A tryptophan sits on a strand near the end of this target, a DUF3828 domain-containing protein from Leeuwenhoekiella. Two phenylalanines keep it company, and a lysine-rich helix completes the site. The structures here were modelled, and every verdict on binding is a prediction drawn from them, not a measurement.

The target: MKKAYFIVLLLAFNVAYSQENEQEKMISRFVLDLFDKSIDPEIVFDEYISTDQEDNLKASATKRKKLVIQIIKETRKNKKDNGWLIPNPEIRKLDDPKVFPYEEVKGLSEIQLQFNTSGEFKDRIYVLTNDKETEILQYFLMSEDKMKIKSFTLFVKAKNSGWFFQY

The starting 76-residue minibinder: QDDPEFFKQLRAFLRILLSVFDDDDDDDDFDPEDPDVNPDSDDEYKEEIRKVYEENSDDMDEETQDLFDELLEKLD

A model of the two together, with the target as the first chain:
């Protein structure tokens, strides 16, 4: 009985630790699949993206899905640095995308993330860096359960005030 | 226009939205008799877009205004 209680505590600890590693690994895989033209954009959406379908909003969910699929297509076509709206084409050169919780590397960020109707969700923000870990290349907002990406579309106003467009 | 880089990004995003909403027949994939379908969901999405328009309208150039006007017409 005391062994069972101890085993349950160990499992709970390992699950929490795995979950944080899982977000970083999942986003890293998403970055690779995002730029992989052999993967249908709909498959990328289905595996990685959340569009708030909890309240039975199927009509809105269809339009939001189409939006994200179109953003994936535009990302694959993009050849220029267009700010934070469309992922930078340099990201495609990363063989092993390095992803970190935003709070671990926020000293690299020149952008102050702003949240109004979206709420405060510092624990849900992850970033992709370059290989040298000296520069943030992309921001990600995770869903509330941290199982999927809620947004990788960031608007930046006045050079340094950013907010996520939530799909 | 105070922030040309922001409005450049916003115009690019609005064009993506317009390309998505040009296919109004995509709603054919949902069943309106399904009790889980809520037709008011498009109104919430429209309100998010209207909020962005209203928050930025004072500094908005004519090209950006035209894109918003076109998008909001398609959502009506």
């Amino acid at each position: 009985m005391k062994k069972a209680y101890f085993i349950v505590l160990l499992l709970a600890f390992n699950v929490a630790y795995s979950q944080e590693n899982e977000q970083e690994k999942m986003i890293s895989r998403f970055v690779l699949d995002l730029f992989d033209k052999s993967i249908d954009p709909e498959i990328v959406f289905d595996e990685y993206i959340s569009t708030d379908q909890e309240d039975n909003l199927k009509a809105s969910a269809t339009k939001r899905k189409k939006l994200v699929i179109q953003i994936i297509k535009e990302t694959r076509k993009n050849k220029k640095d267009n700010g934070w709206l469309i992922p930078n084409p340099e990201i495609r050169k990363l063989d092993d995308p390095k992803v970190f919780p935003y709070e671990e590397v926020k000293g690299l960020s020149e952008i102050q993330l702003q949240f109004n109707t979206s709420g405060e969700f510092k624990d849900r923000i992850y970033v992709l860096t370059n290989d040298k870990e000296t520069e943030i290349l992309q921001y990600f907002l995770m869903s509330e359960d941290k199982m999927k990406i809620k947004s990788f579309t960031l608007f930046v106003k006045a050079k340094n005030s950013g907010w996520f467009f939530q799909y | 226009q105070d922030d040309p880089e922001f409005f450049k990004q916003l115009r690019a995003f609005l064009r993506i939205l317009l390309s998505v909403f040009d296919d109004d027949d995509d709603d054919d994939d949902f069943d309106p008799e399904d009790p889980d379908v809520n037709p008011d969901s498009d109104d919430e999405y429209k309100e998010e877009i209207r909020k962005v328009y209203e928050e930025n309208s004072d500094d908005m150039d004519e090209e950006t205004q035209d894109l918003f006007d076109e998008l909001l017409e398609k959502l009506d």

Each design changed the binder that was best so far, the incumbent.

## Design 1: positions 13 and 16

F to L at position 13 and I to R at position 16 likely left complex formation unaffected. Both sat in the binder's first helix. The leucine kept target F155 and F165, trading L85 and T153 for L67, while the arginine kept Q70 but lost E74. Leucine plausibly preserved enough hydrophobic bulk. The starting design remained the incumbent.

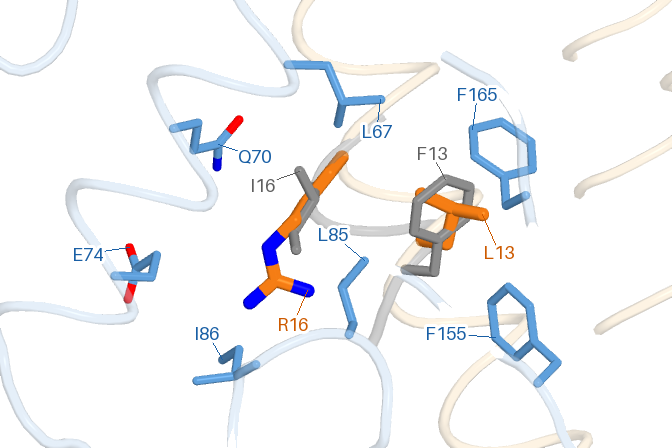
F to L at 13 and I to R at 16 near target F155, F165 and Q70, with old side chains gray, new ones orange and target residues blue. In every panel, a dashed line is a polar contact in that particular model; the text follows the consensus of the predictions, so the two can differ.

## Design 2: positions 3 and 51

Grafting D to E at position 3 and K to S at position 51 onto the incumbent left its predicted grip about the same. The longer acid gave up a hydrogen bond to the backbone of target A158, apparently at little cost. Position 51 had no steady contact either way.

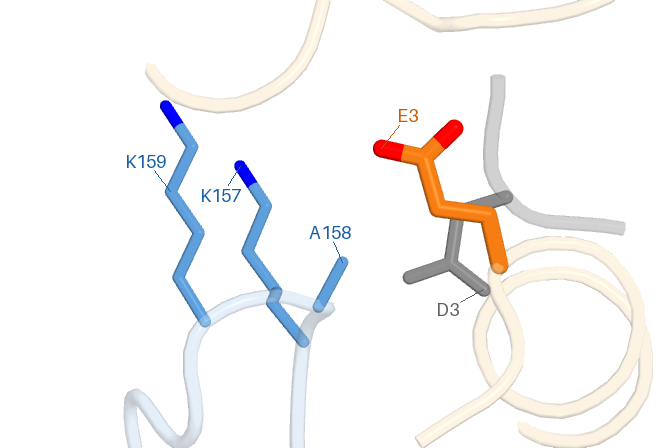
D to E at 3, beside target K157 and A158.

## Design 3: positions 3, 27 and 45

Given D to W at position 3, D to Y at position 27 and Y to E at position 45, the variant was expected to fall far short of the incumbent. It could not be placed confidently. Y45, in the binder's second helix, had lain against target R64 and F165, and an acid may suit that phenyl ring poorly. Either new aromatic could also have been responsible.

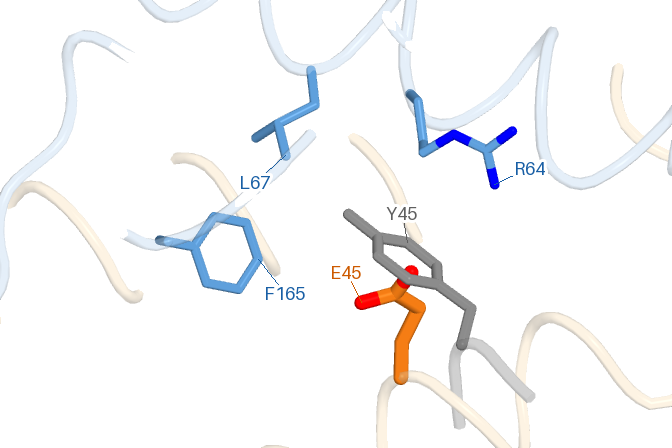
Y to E at 45, with target R64, L67 and F165.

## Design 4: positions 6 and 8

F to I at position 6 and K to E at position 8 compromised predicted affinity. The binder's F6 had rested on target F155, K157 and W163, whereas isoleucine found no steady partner. Hydrogen bonds to target A158 and K157 also vanished. A new salt bridge from the glutamate to target K80 apparently could not compensate.

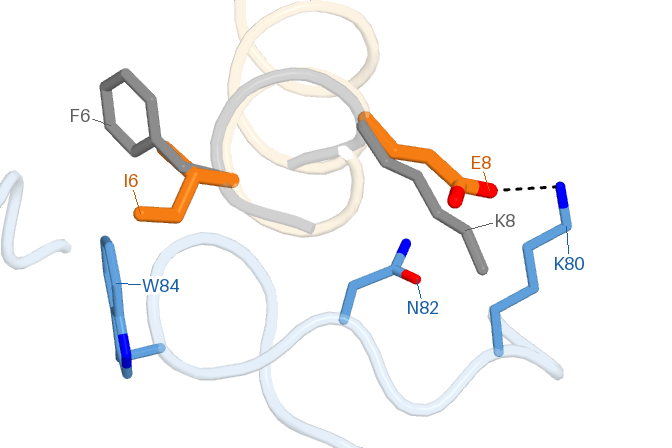
F to I at 6 and K to E at 8 with target K80, N82 and W84, the old binder overlaid on the new pose.

## Design 5: positions 6, 21 and 45

With F to V at position 6, F to D at position 21 and Y to D at position 45, predicted affinity was greatly diminished. No reliable pose emerged. Three contacting rings had gone at once, including the one against target K63, so blame could not be divided.

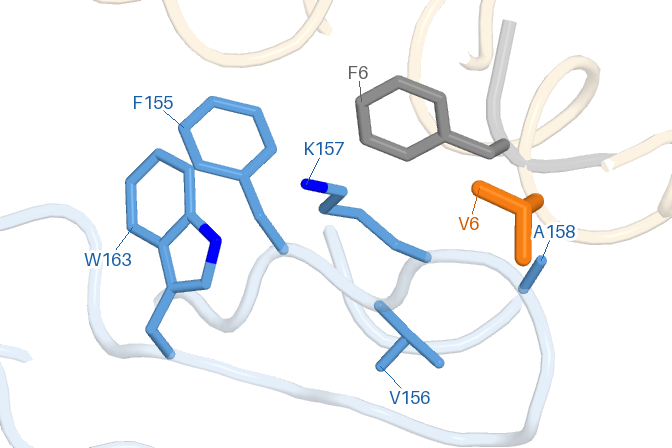
F to V at 6, near target F155, K157 and W163.

## Design 6: positions 20, 21 and 55

The computed effect of V to F at position 20, F to L at position 21 and E to D at position 55 was a large reduction in binding. The binder's V20 had fitted against K66, L67 and Q70 on the target helix. A ring may have crowded that spot, but the pose was too uncertain to tell.

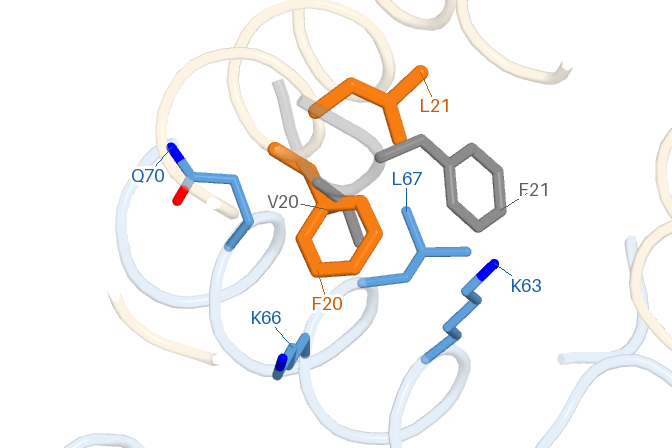
V to F at 20 and F to L at 21, facing target K63, K66, L67 and Q70.

## Design 7: positions 10, 45 and 48

L to I at position 10, Y to V at position 45 and E to Q at position 48 likely favored complex formation. The pose shifted. Isoleucine added target W163 to its F155 contact, and valine kept F165 while releasing R64. Where glutamate had only grazed target Q166, glutamine bonded to its backbone and packed against F165. An amide can donate hydrogen bonds that a carboxylate cannot, which may have helped. This became the incumbent.

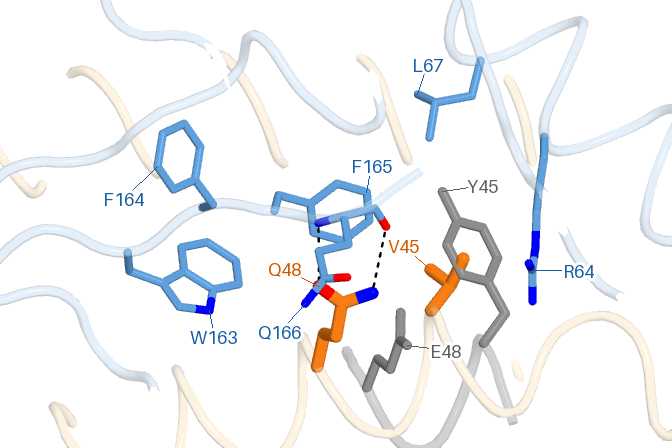
Y to V at 45 and E to Q at 48, with target R64, F165 and Q166.

## Design 8: positions 21, 42 and 48

Adding F to R at position 21, D to L at position 42 and Q to K at position 48 sharply loosened the modelled grip. No trustworthy pose remained. Arginine may have been repelled by target K63, and lysine may have spoiled the glutamine's fit at target Q166.

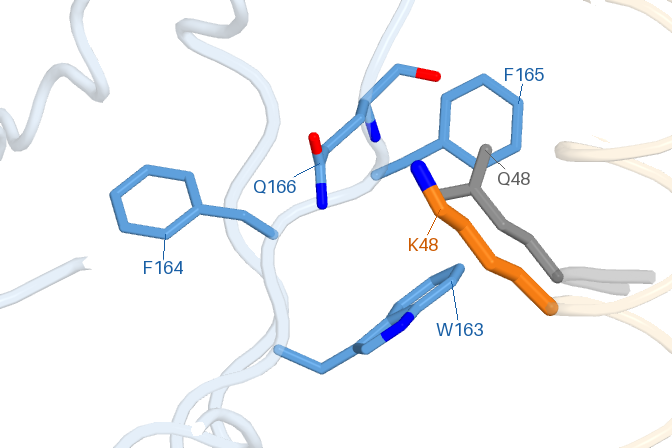
Q to K at 48 near target F165 and Q166, the variant overlaid on the earlier pose.

## Design 9: positions 9, 17 and 52

Given Q to A at position 9, L to F at position 17 and V to L at position 52, the variant was expected to surpass the incumbent. Alanine kept target F155 while shedding G83 and W84. Phenylalanine stayed on target L67, and leucine reached F155 as well as W163. Fuller hydrophobic packing was a plausible reason, and all three changes were carried forward.

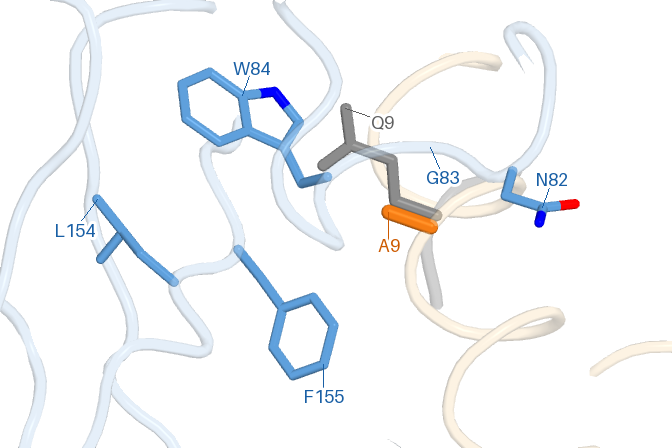
Q to A at 9, beside target G83, W84 and F155.

## Design 10: positions 6 and 13

F to Y at position 6 and F to K at position 13 severely compromised predicted affinity, leaving no dependable pose. The binder's F13 had nestled among target L67, I71, T153, F155 and F165. Burying a charge there would be costly, although the tyrosine's hydroxyl may also have hurt.

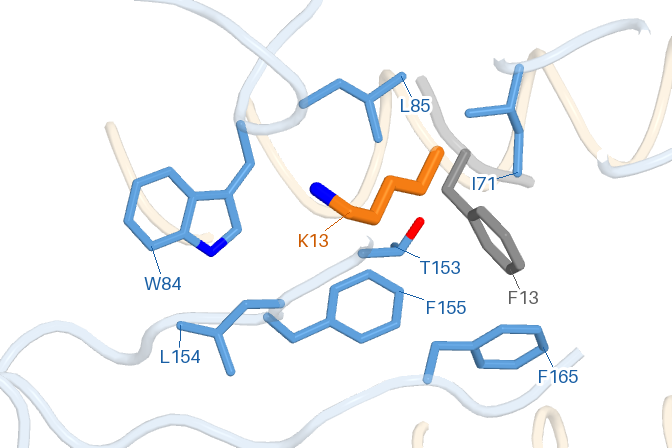
F to K at 13, among target I71, T153, F155 and F165.

## Design 11: positions 6 and 21

With F to E at position 6 and F to Y at position 21, predicted affinity fell far below the incumbent's. Tyrosine still met target K63. Glutamate lost target F155 and only brushed V156, K157 and A158, and the neighboring binder D3 lost its hold. That pointed toward position 6, where packing seemed worth more than an acid near a lysine.

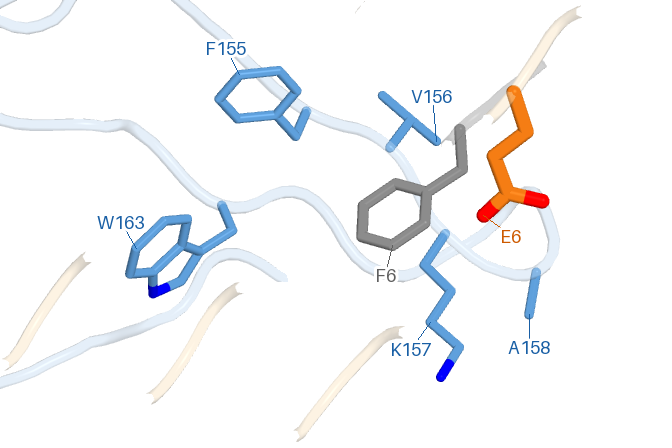
F to E at 6, along target F155, V156 and K157.

## Design 12: positions 6, 12 and 13

The modelled effect of F to L at position 6, A to S at position 12 and F to I at position 13 was a steep drop in binding. Leucine lost target V156, serine slackened against N82, and isoleucine lost L67 and T153. Smaller hydrophobic side chains at both ring positions probably covered too little surface.

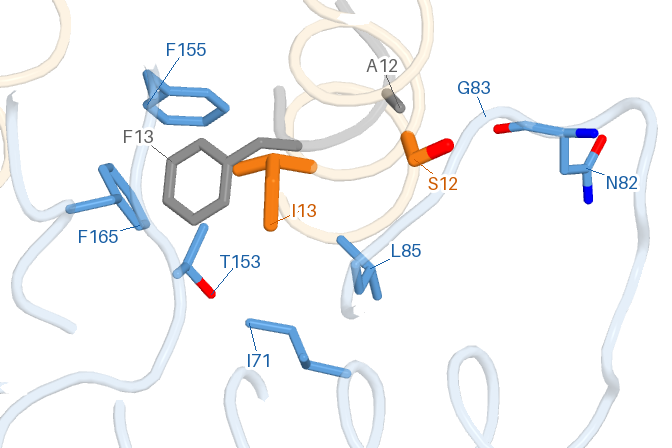
F to I at 13 and A to S at 12, with target N82, F155 and F165.

## Design 13: positions 13, 38 and 44

F to G at position 13, N to L at position 38 and E to K at position 44 likely disfavored complex formation strongly. Glycine, which also destabilizes helices, abandoned the hydrophobic cluster, and the pose moved. Leucine met target L57 instead of K58. Lysine exchanged one like-charge neighbor, target D52, for two, R64 and K150.

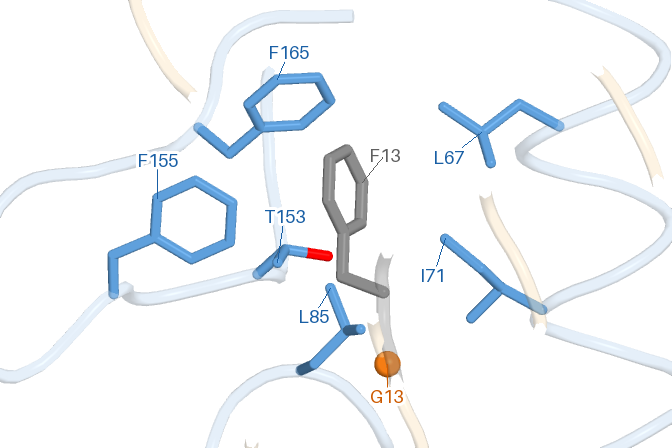
F to G at 13, with target L67, I71, F155 and F165.

## Design 14: positions 3, 6 and 49

Grafting on D to Q at position 3, F to M at position 6 and I to Y at position 49 greatly weakened the predicted grip. All three had held the target, from F155 to A158 and at F165. With no credible pose, the cause stayed unresolved.

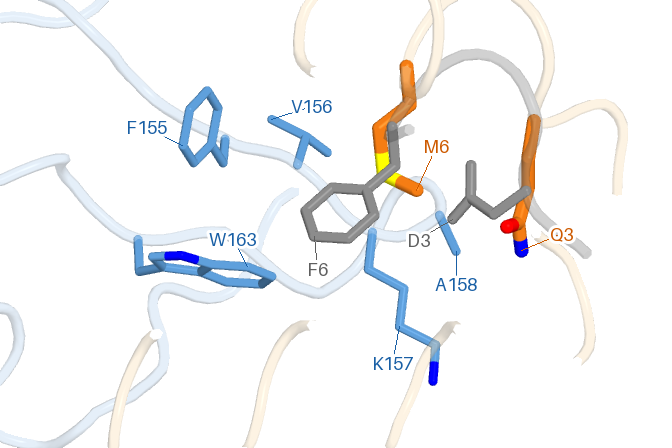
F to M at 6 and D to Q at 3, beside target F155, K157 and A158.

## Design 15: positions 30 and 41

Given F to E at position 30 and S to F at position 41, the variant was expected to outdo the incumbent. Both lay in the binder's long loop. Position 30 let go of target A59 and T62. Where serine had hardly touched, the new ring lay across target K63, R64 and L67, and binder D42 gained a salt bridge to R64. The long hydrocarbon stems of lysine and arginine offer a ring useful surface, which may explain the gain. This became the incumbent.

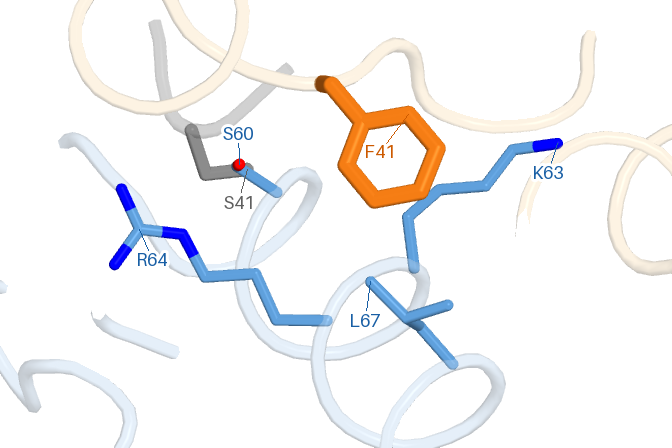
S to F at 41 with target K63, R64 and L67, the old binder overlaid on the new pose.

## Design 16: positions 44, 55 and 59

E to K at position 44, E to V at position 55 and D to Y at position 59 lowered predicted affinity. Lysine paired with target D52, but forfeited a salt bridge to R64 and approached K150. The other two changes removed a hydrogen bond to target W163 and a salt bridge to K157. Together, these second-helix acids appeared useful.

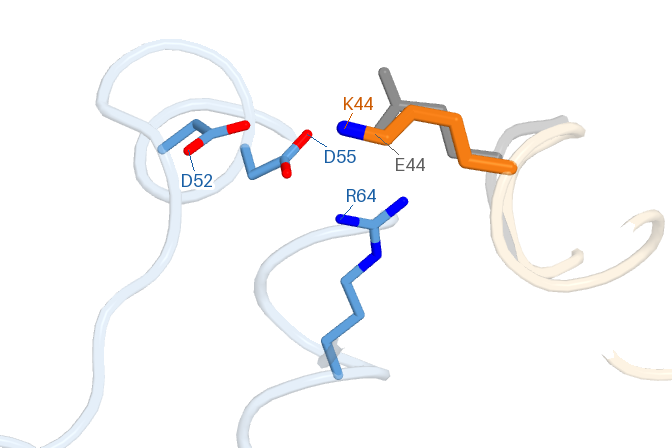
E to K at 44, with target D52 and R64.

## Design 17: positions 34 and 51

With D to N at position 34 and K to A at position 51, predicted affinity was retained. Position 34 stayed clear of the target, and the alanine's new contact with target W163 brought no evident benefit. The incumbent stood.

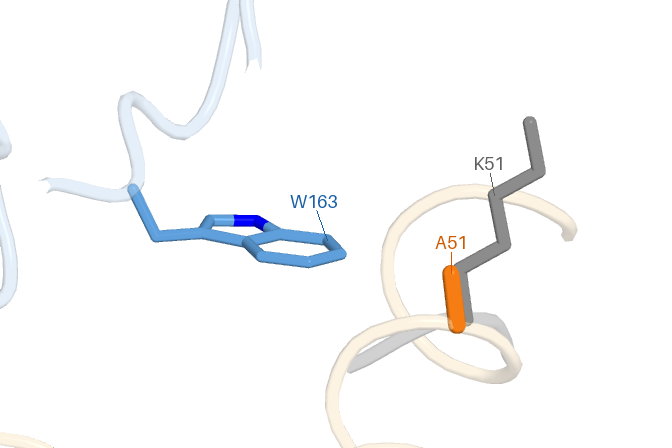
K to A at 51, next to target W163.

## Design 18: positions 2, 12 and 37

The computed effect of D to E at position 2, A to K at position 12 and V to A at position 37 was neutral. The two loop positions had no steady contacts, and lysine only skimmed target N82, as alanine had. None was kept.

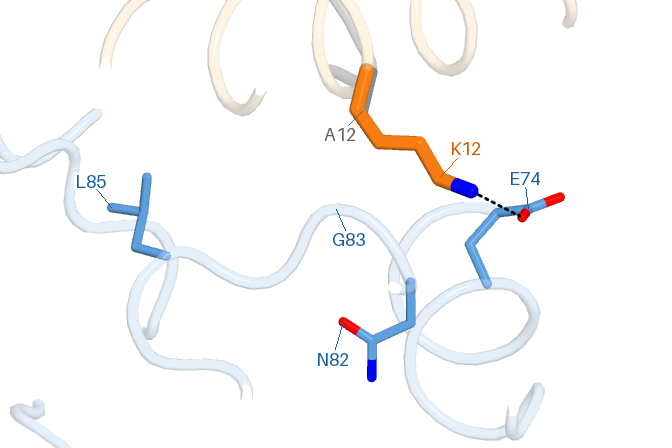
A to K at 12, near target E74 and N82.

## What the target wants

Design 15 was best overall, combining the changes from designs 7, 9 and 15. It was predicted to bind far better than the start, with a confidently modelled interface.

Its sequence: QDDPEFFKAIRAFLRIFLSVFDDDDDDDDEDPEDPDVNPDFDDEVKEQIRKLYEENSDDMDEETQDLFDELLEKLD

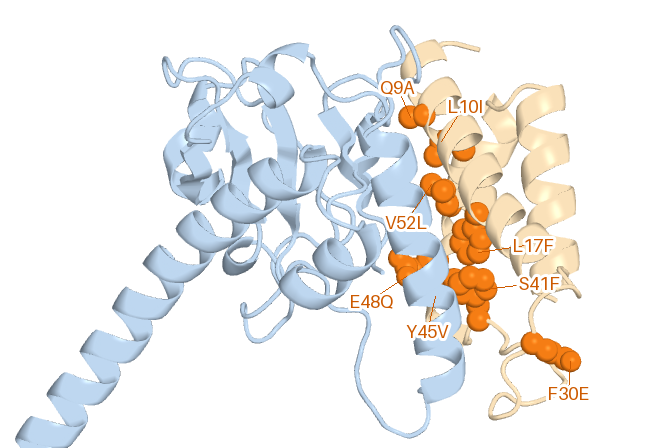
The final complex, with the target pale blue, the binder pale orange and side chains that differ from the start as orange spheres.

The predictions favored hydrophobic cover for target F155, W163 and F165, supplied by binder F6, I10, F13, F17, I49 and L52, with a small A9 alongside. Every design that replaced F6 lost ground, though none changed it alone. Position 13 tolerated leucine early on, while designs with lysine, isoleucine or glycine there fared much worse.

Along the target helix, the models favored binder V20 and an aromatic at position 41. Around the edge, they favored a glutamine at position 48 to meet the backbone of target Q166, and binder acids at 42, 44, 55 and 59 facing target R64, W163 and K157. They argued against putting charge into the hydrophobic center, shrinking both first-helix rings at 6 and 13, or stripping those acids together. Because changes always came in groups, these preferences remain inferences.